Interviewer: This site on Pseudomonas acetolactate synthase offers a strand with backbone groups to pair, a helix bearing greasy side chains, and scattered charges. How does a 63-residue minibinder satisfy all of them at once?

The target sequence is: MRYLIRAEIDADILCRLLNQFALQGHVPAEVESSRREDWLDIALRVNTLPRYRAEVIAQRMRGMVSVCSVDLHVQGAETVLSAT

The starting binder is: PRYGPSTVVFNLTPFLEASGAEIPAAYEIVRDQIRRLIAAMEDEVERRLLERLLEYVKRLAAQ

Predicted complex (target, then binder):
């Protein structure tokens, strides 16, 4: 399962995003950030989080300052595999 | 795009696997990973992201 996030350039954005998972007692397994000219593209890989909780977190992120969009890609078991 | 893809990938799995007494060792692993990324990062925006993340992880480990 991956969150694909576009955000304004903000030095604290990763910390703020990670805190949303911490409120659920969780930590993303992997964090990727790519800087573009005027924004950041951020990918968070998350293991073992139920889809309904993942959607709640995505909705909270969409309401955050500096967050432009959030796409939640729920691959089921097929792709992420990822706790391993 | 002026900076081709400036991609930073780091792994927080040590915190996922750690409990109690394991937390300080997990912090050291993640800290060292982030420090290496900071040292290699050319882009100032990405470097500042990593510096703030390092402080966040330090606070997380101290709880």
């Amino acid at each position: 399962m991956r969150y694909l996030i576009r955000a304004e350039i903000d030095a604290d954005i990763l910390c703020r995003l990670l805190n949303q998972f911490a409120l659920q007692g969780h930590v993303p397994a992997e964090v990727e950030s790519s800087r573009r000219e005027d924004w950041l593209d951020i990918a968070l890989r998350v293991n073992t989080l139920p889809r309904y909780r993942a959607e709640v977190i995505a909705q909270r992120m969409r309401g955050m300052v500096s967050v432009c969009s959030v796409d939640l890609h729920v691959q089921g078991a097929e792709t992420v595999l990822s706790a391993t | 795009p002026r900076y081709g893809p400036s991609t930073v990938v780091f792994n927080l799995t040590p915190f996922l696997e750690a409990s109690g007494a394991e937390i300080p060792a997990a912090y050291e692993i993640v800290r060292d990973q982030i420090r290496r990324l900071i040292a290699a990062m050319e882009d100032e925006v990405e470097r500042r992201l990593l510096e703030r993340l390092l402080e966040y992880v330090k606070r997380l480990a101290a709880q």

Designer: It lays its own strand along the target's and sets its third helix against the neighbouring surface. Every effect here rests on a model's assessment of the interface, so structures and outcomes are computed, not measured. Each mutant is built from and compared with the best design so far, the reference.

Interviewer: Binder Y56, in the third helix, rests against target C15 and L18. Does Y56I leave affinity intact?

Designer: No, predicted affinity drops sharply, and the mutant has no reliable placement on the target. Isoleucine probably lacks the reach and broad face with which the ring covers the target helix.

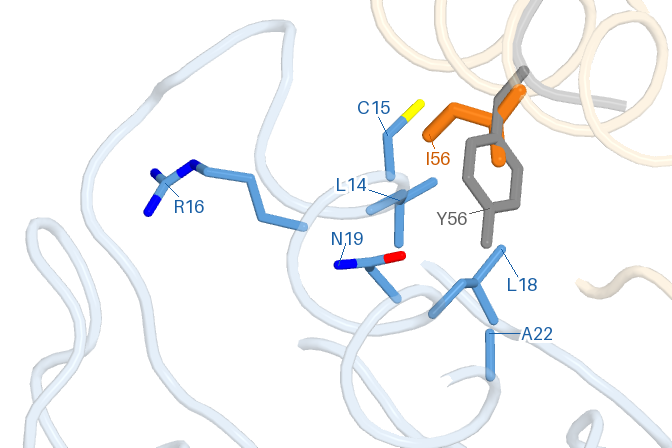
Y56I laid onto the reference pose near target L14, C15, L18 and N19, with the old side chain gray, the new one orange and target residues blue. Each close-up shows one of several predicted models, with close polar atoms joined by dashes; a bond that most other predictions lack is treated as absent in the text.

Interviewer: Binder G4, in the opening loop, only grazes target R35. Does G4E make the binder stick better?

Designer: No, predicted binding stays roughly where it was. The glutamate also just brushes that arginine, and an opposite charge presumably adds little without a settled pairing.

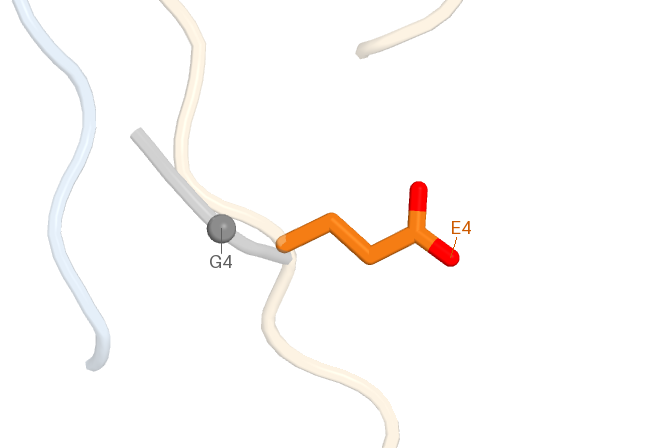
G4E with the old binder laid onto the new pose and no target residue close enough to draw.

Interviewer: Binder strand residue F10 contacts target L14 and V31, while E46, in the binder's third helix, hydrogen-bonds to target S33 and the R35 backbone. Is F10L with E46W expected to enhance or reduce affinity?

Designer: It is expected to do neither. Leucine keeps the backbone bond to target V31 but loses the ring's packing, and binder L49 leaves target L14. Tryptophan spreads over target S33, S34, R35 and L40, so gains may offset losses.

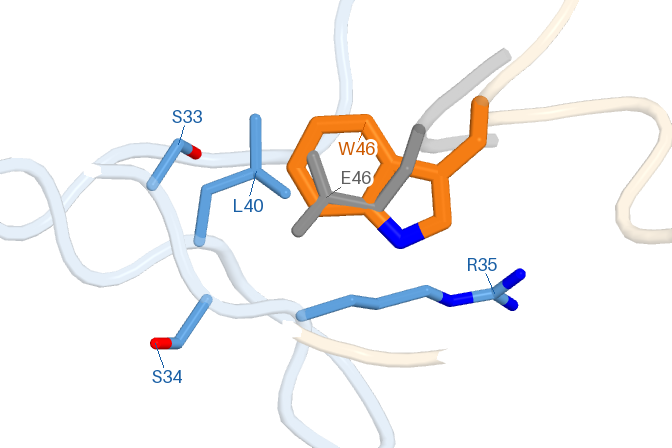
E46W beside target S33, S34, R35 and L40.

Interviewer: Binder R52, in the third helix, touches target A11 and forms a salt bridge with target D12. Does R52A, paired with F10L, leave affinity intact?

Designer: Yes, predicted affinity is intact. The bridge and the ring's packing disappear, and binder T7 loses target E32, while binder L12 gains target V31. The bridge looks dispensable here, though F10L could mask a cost.

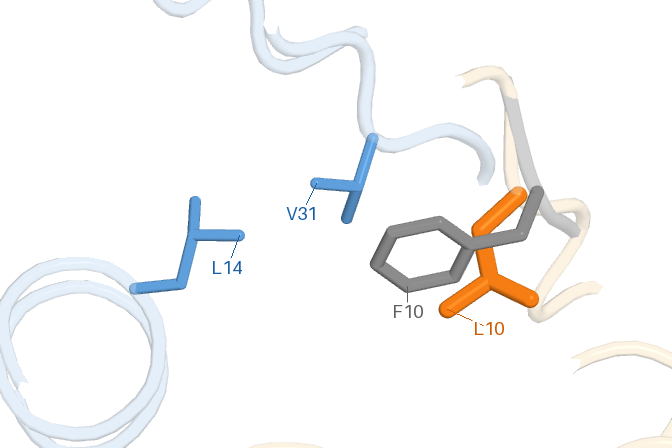
F10L beside target L14 and V31.

Interviewer: Binder loop residue P5 skims target R36, and binder E46 bonds to target S33 and R35. Does P5K with E46P improve binding?

Designer: No, predicted binding is far worse, with no dependable bound arrangement. Proline lacks the amide hydrogen used in helical bonding and may distort the third helix, but P5K could contribute too.

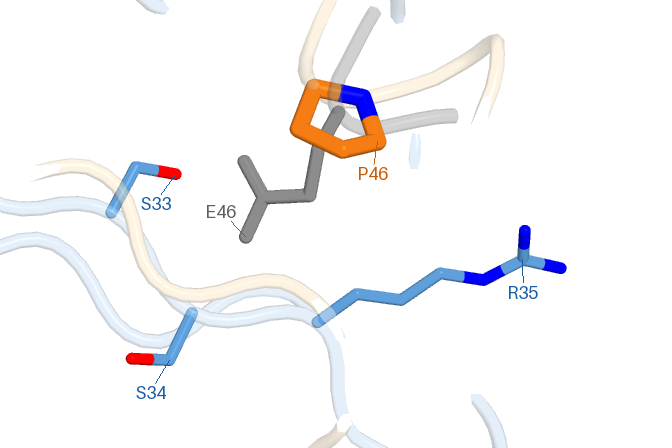
E46P beside target S33, S34 and R35.

Interviewer: Back to binder F10, whose ring lies against target L14 and V31. Is F10V alone expected to enhance or reduce affinity?

Designer: It is expected to enhance it greatly, and this mutant becomes the reference. Valine retains the backbone bond to target V31, binder V8 now meets target S33, and binder T13 gains a backbone bond to target A29. Valine branches at its beta carbon and favors strands, so it may improve the pairing in a way leucine does not.

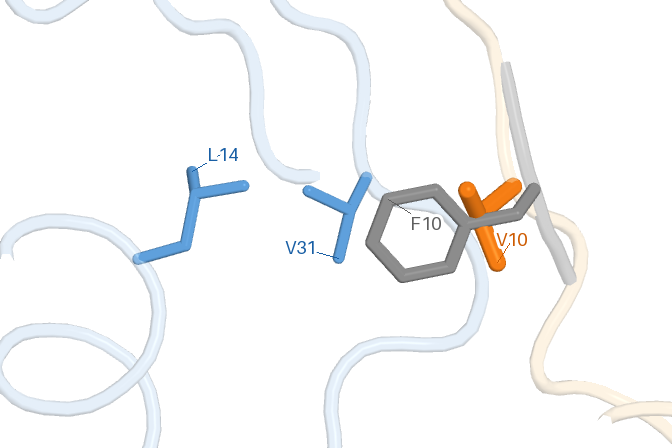
F10V beside target L14 and V31.

Interviewer: Binder L60, late in the third helix, hardly reaches target V27. Does L60F leave affinity intact?

Designer: Yes, modelled affinity is about the same, and the reference stands. Binder L12 gains contact with target L18, and binder T13 with target A29, but the phenylalanine finds no lasting partner. It probably lies outside the useful interface.

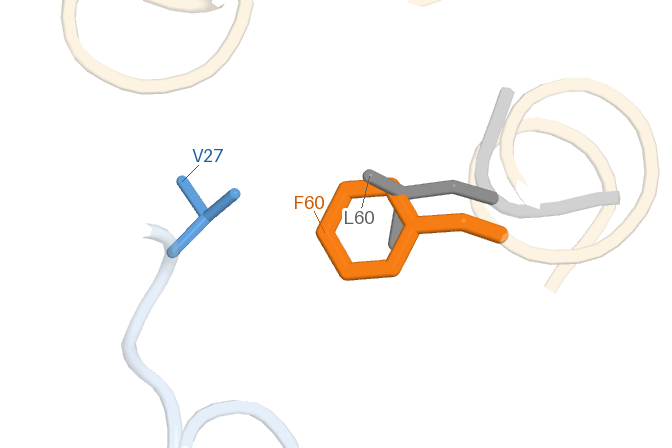
L60F near target V27.

Interviewer: Binder R52 still touches target A11 and pairs with target D12. Does R52E make the binder stick better?

Designer: No, it makes predicted binding worse. Glutamate puts a negative charge near target D12, and a new contact between binder R48 and target A11 does not compensate. Since alanine is tolerated in a double mutant, repulsion is a likelier cause than the missing bridge.

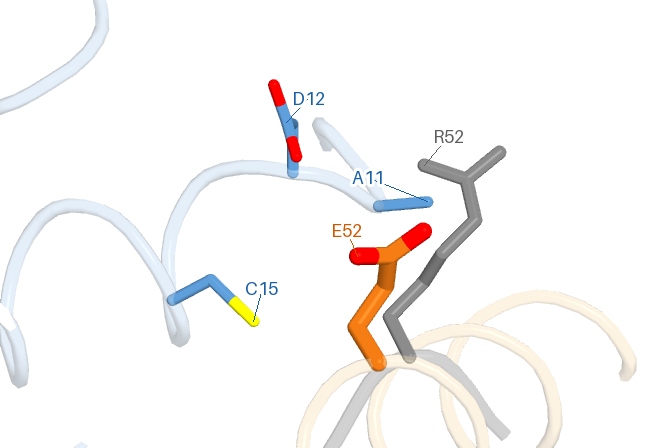
R52E beside target A11, D12 and C15.

Interviewer: Binder L16, in the first helix, leans on target V27 and A29. Is L16A expected to enhance or reduce affinity?

Designer: It is expected to enhance it, so L16A joins F10V in the reference. Alanine makes only glancing contact, but binder L12 settles against target L18 and V31, and binder T13 adds a hydrogen bond to the target A29 backbone. Removing bulk seems to let the neighbours seat better.

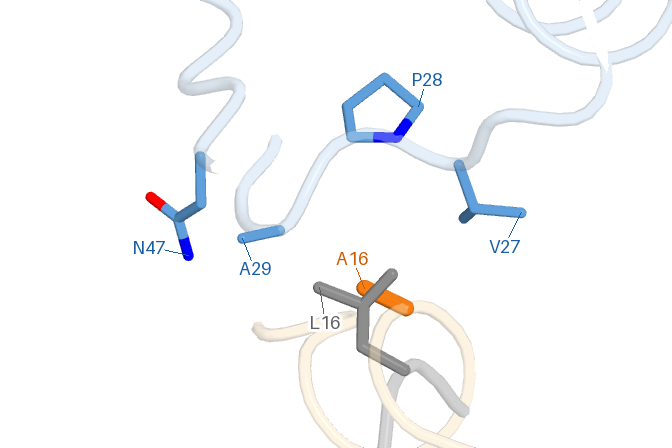
L16A beside target V27, P28, A29 and N47.

Interviewer: Binder strand residue T7 touches target E32 and hydrogen-bonds to target S34. Binder loop residue D43 forms a salt bridge with target R35. Does T7N with D43Y leave affinity intact?

Designer: No, predicted affinity drops. Asparagine keeps the hydrogen bond without the packing, and tyrosine scarcely meets the arginine. Binder E46 takes over the bridge but gives up its two hydrogen bonds, and binder V8 loses target S33. Either change could be responsible.

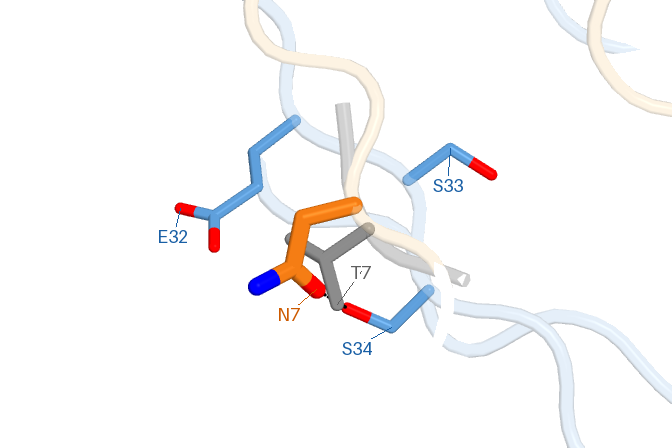
T7N beside target E32, S33 and S34.

Interviewer: Binder E46 bonds to target S33 and R35, while L53, on the same binder helix, lightly touches target L14, C15 and L18. Does E46D with L53W improve binding?

Designer: No, computed binding is far worse. Aspartate trades glutamate's contacts for a salt bridge to target R35. Tryptophan reaches target L14, L18 and V31, and binder Y56 bonds to the target N19 backbone, yet binder V8, L12 and V45 all lose packing. The large ring may wedge the surfaces apart, though the shorter acid may also matter.

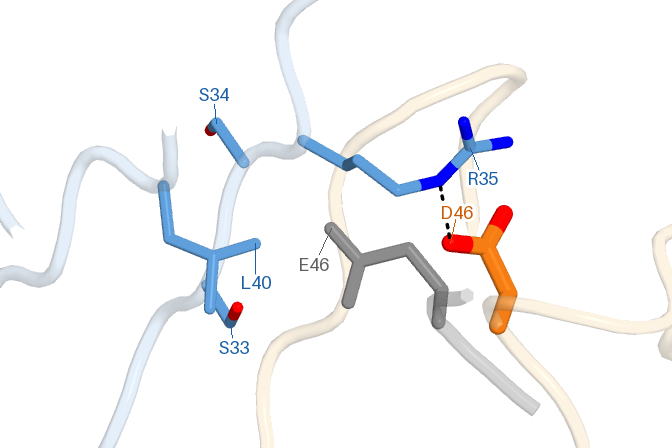
E46D beside target S33, S34, R35 and L40.

Interviewer: Binder L12, in the loop after the strand, nestles among target L18, V27 and V31 and shares a backbone bond with target A29. Is L12Y expected to enhance or reduce affinity?

Designer: It is expected to reduce it severely. Tyrosine keeps the same partners, so the contacts do not explain the loss. Perhaps a rigid ring with a polar tip suits this greasy patch poorly.

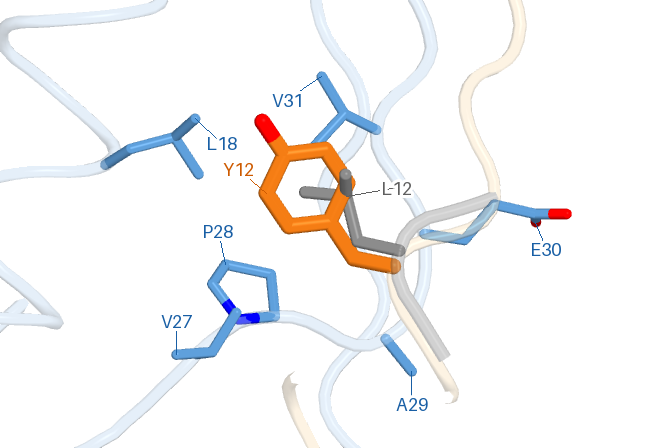
L12Y among target L18, V27, A29 and V31.

Interviewer: Binder V57, in the third helix, has no consistent target contact. Does V57F leave affinity intact?

Designer: Yes, predicted affinity is essentially unchanged, and valine stays. The ring reaches target L18 and V27, and binder L12 and L53 pick up contacts too. More touching surface evidently need not mean a better fit.

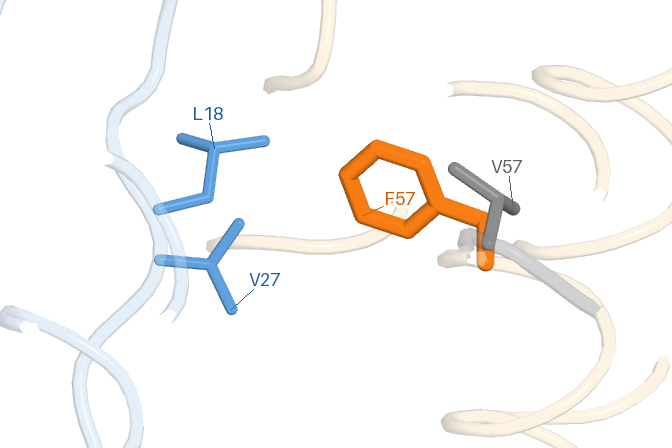
V57F beside target L18 and V27.

Interviewer: Binder L49, in the third helix, sits against target A11, L14 and L40. Does L49M make the binder stick better?

Designer: No, it makes modelled binding worse. Methionine meets the same residues, leaving the cause unclear. Its flexible chain may cost more to hold still, or fill the space less snugly than branched leucine.

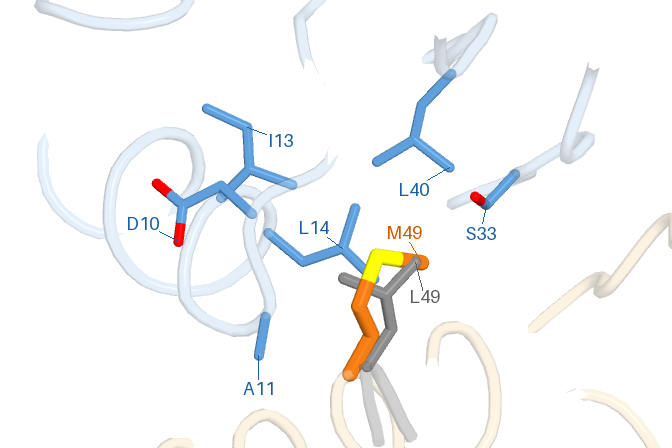
L49M among target A11, I13, L14 and L40.

Interviewer: Binder T13 begins the first helix and bonds to the target A29 backbone through both backbone and side chain. Is T13S expected to enhance or reduce affinity?

Designer: Neither is expected, so threonine stays. Serine keeps only the backbone bond, while binder S6 gains contact with target R35. The side-chain bond appears to be worth little, or its loss is offset.

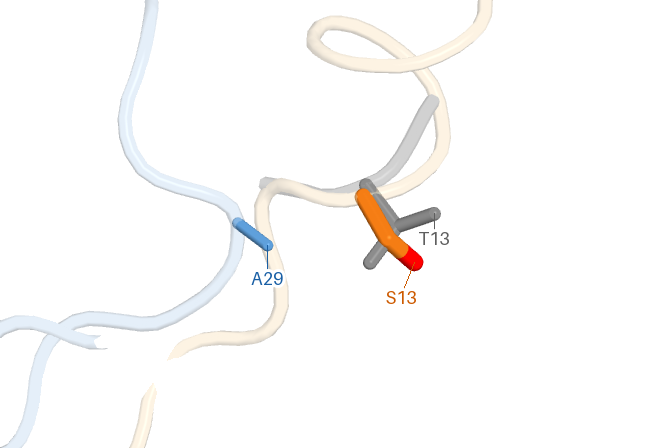
T13S beside target A29.

Interviewer: Binder T7 engages target E32 and S34, and binder D43 pairs with target R35. Does T7L with D43Y leave affinity intact?

Designer: No, predicted affinity falls steeply. Both new side chains make only marginal contact. Binder V8 again loses its packing and binder E46 its hydrogen bonds, although binder F15 gains target V27. The drop exceeds that of T7N with the same D43Y, suggesting that a polar residue able to bond to target S34 matters.

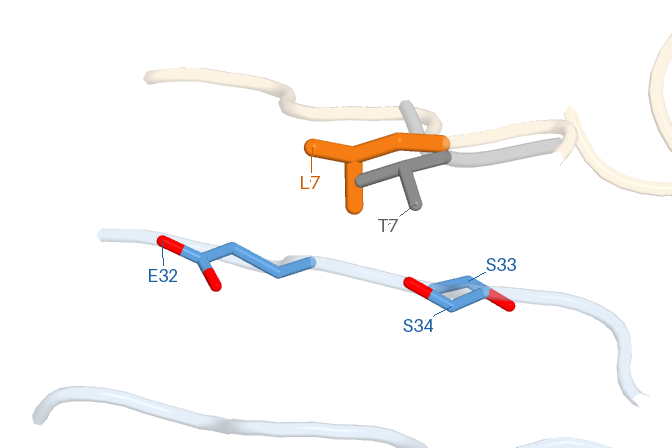
T7L beside target E32, S33 and S34.

Interviewer: In the binder's opening loop, R2 has no stable target partner, and S6 shares a backbone bond with target R35. Does R2P with S6N improve binding?

Designer: Yes, predicted binding improves, and both changes enter the reference. Asparagine preserves the backbone bond and also lies against that arginine. Proline makes no lasting contact but might stiffen the loop. Their contributions cannot be separated.

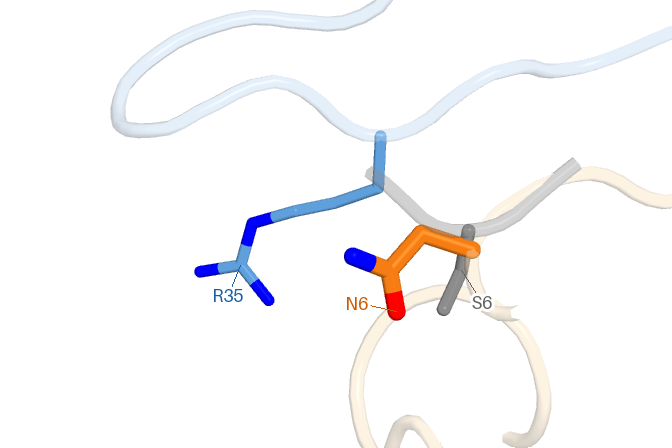
S6N beside target R35.

Interviewer: Binder F15, in the first helix, has no regular target contact, while binder E46 touches and hydrogen-bonds to target S33 and R35. Is F15L with E46L expected to enhance or reduce affinity?

Designer: It is expected to enhance it, and both changes carry forward. Binder L15 just brushes target V27, and binder L46 packs against target S33 and R35 without hydrogen bonds. Leucine may cover that surface without the cost of stripping water from a charge, but neither change is isolated.

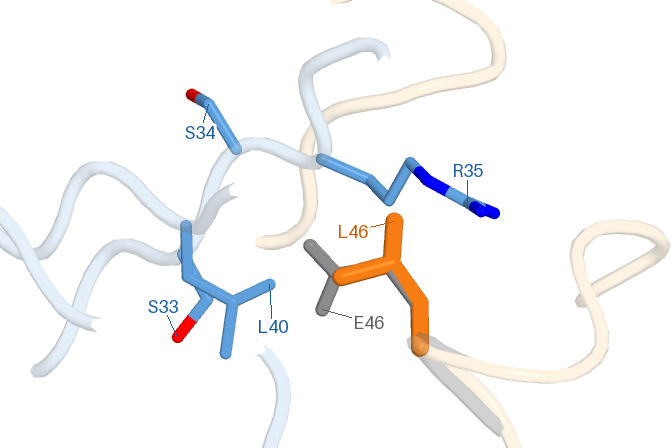
E46L beside target S33, S34, R35 and L40.

Interviewer: Binder L12 now contacts target V27 and V31, with its backbone bonded to target A29, and binder L15 skims target V27. Does L12R with L15P leave affinity intact?

Designer: No, predicted affinity drops heavily. Arginine keeps target V27 and the backbone bond but loses target V31. Proline has no settled contact, and binder A16 loses target V27, though binder V8 gains target S33. A charge on a greasy patch, a disturbed first helix, or both could explain it.

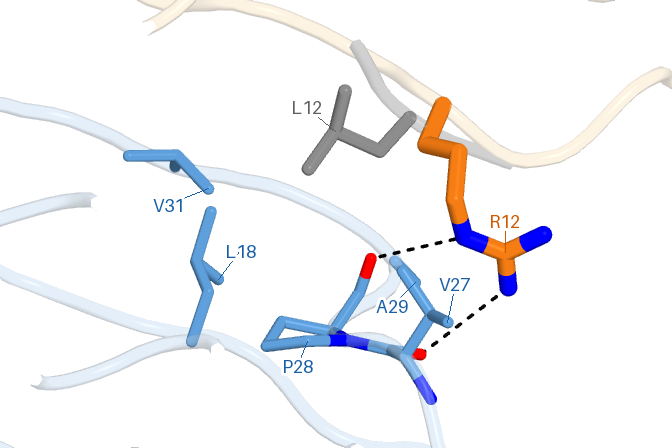
L12R among target L18, V27, A29 and V31.

Interviewer: Which design ranks highest overall?

Designer: The one carrying R2P, S6N, F10V, F15L, L16A and E46L. It is predicted to bind far better than the start, with a confidently modelled interface.

Its sequence is: PPYGPNTVVVNLTPLAEASGAEIPAAYEIVRDQIRRLIAAMEDEVLRRLLERLLEYVKRLAAQ

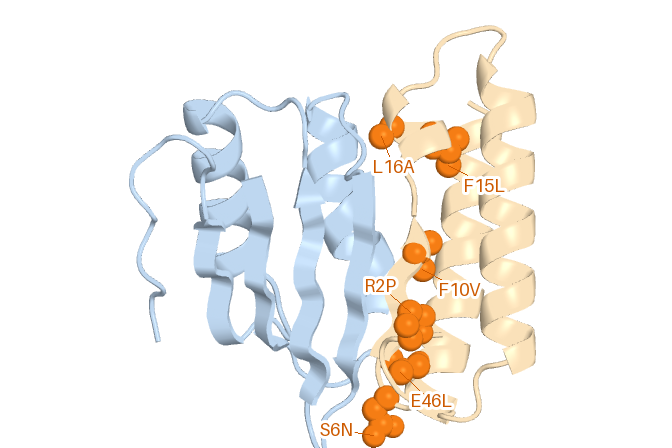
The final complex, with the target pale blue, the binder pale orange and side chains that differ from the start as orange spheres.

Interviewer: What does this target want from a binder?

Designer: The predictions favor backbone pairing from binder positions 6, 8, 10, 12 and 13 to target R35, S33, V31 and A29. In that part of the binder they prefer compact valine at 10, leucine at 12, small alanine at 16, and threonine at 7 to bond with target S34.

In the binder's third helix, they favor leucine at 49 against target A11, L14 and L40, and tyrosine at 56 over target C15 and L18. Binder D43 and R52 complement target R35 and D12, though neither bridge is shown to be essential. Binder N6 and L46 are favored, each with a companion change.

They disfavor a negative charge facing target D12, tyrosine at binder 12, methionine at 49 and isoleucine at 56. Paired changes also cast suspicion on helical prolines, arginine at binder 12, leucine at 7, tyrosine at 43, aspartate at 46 and tryptophan at 53. Overall, the predictions favor side chains that let the strands pair closely over bulk that merely adds contacts.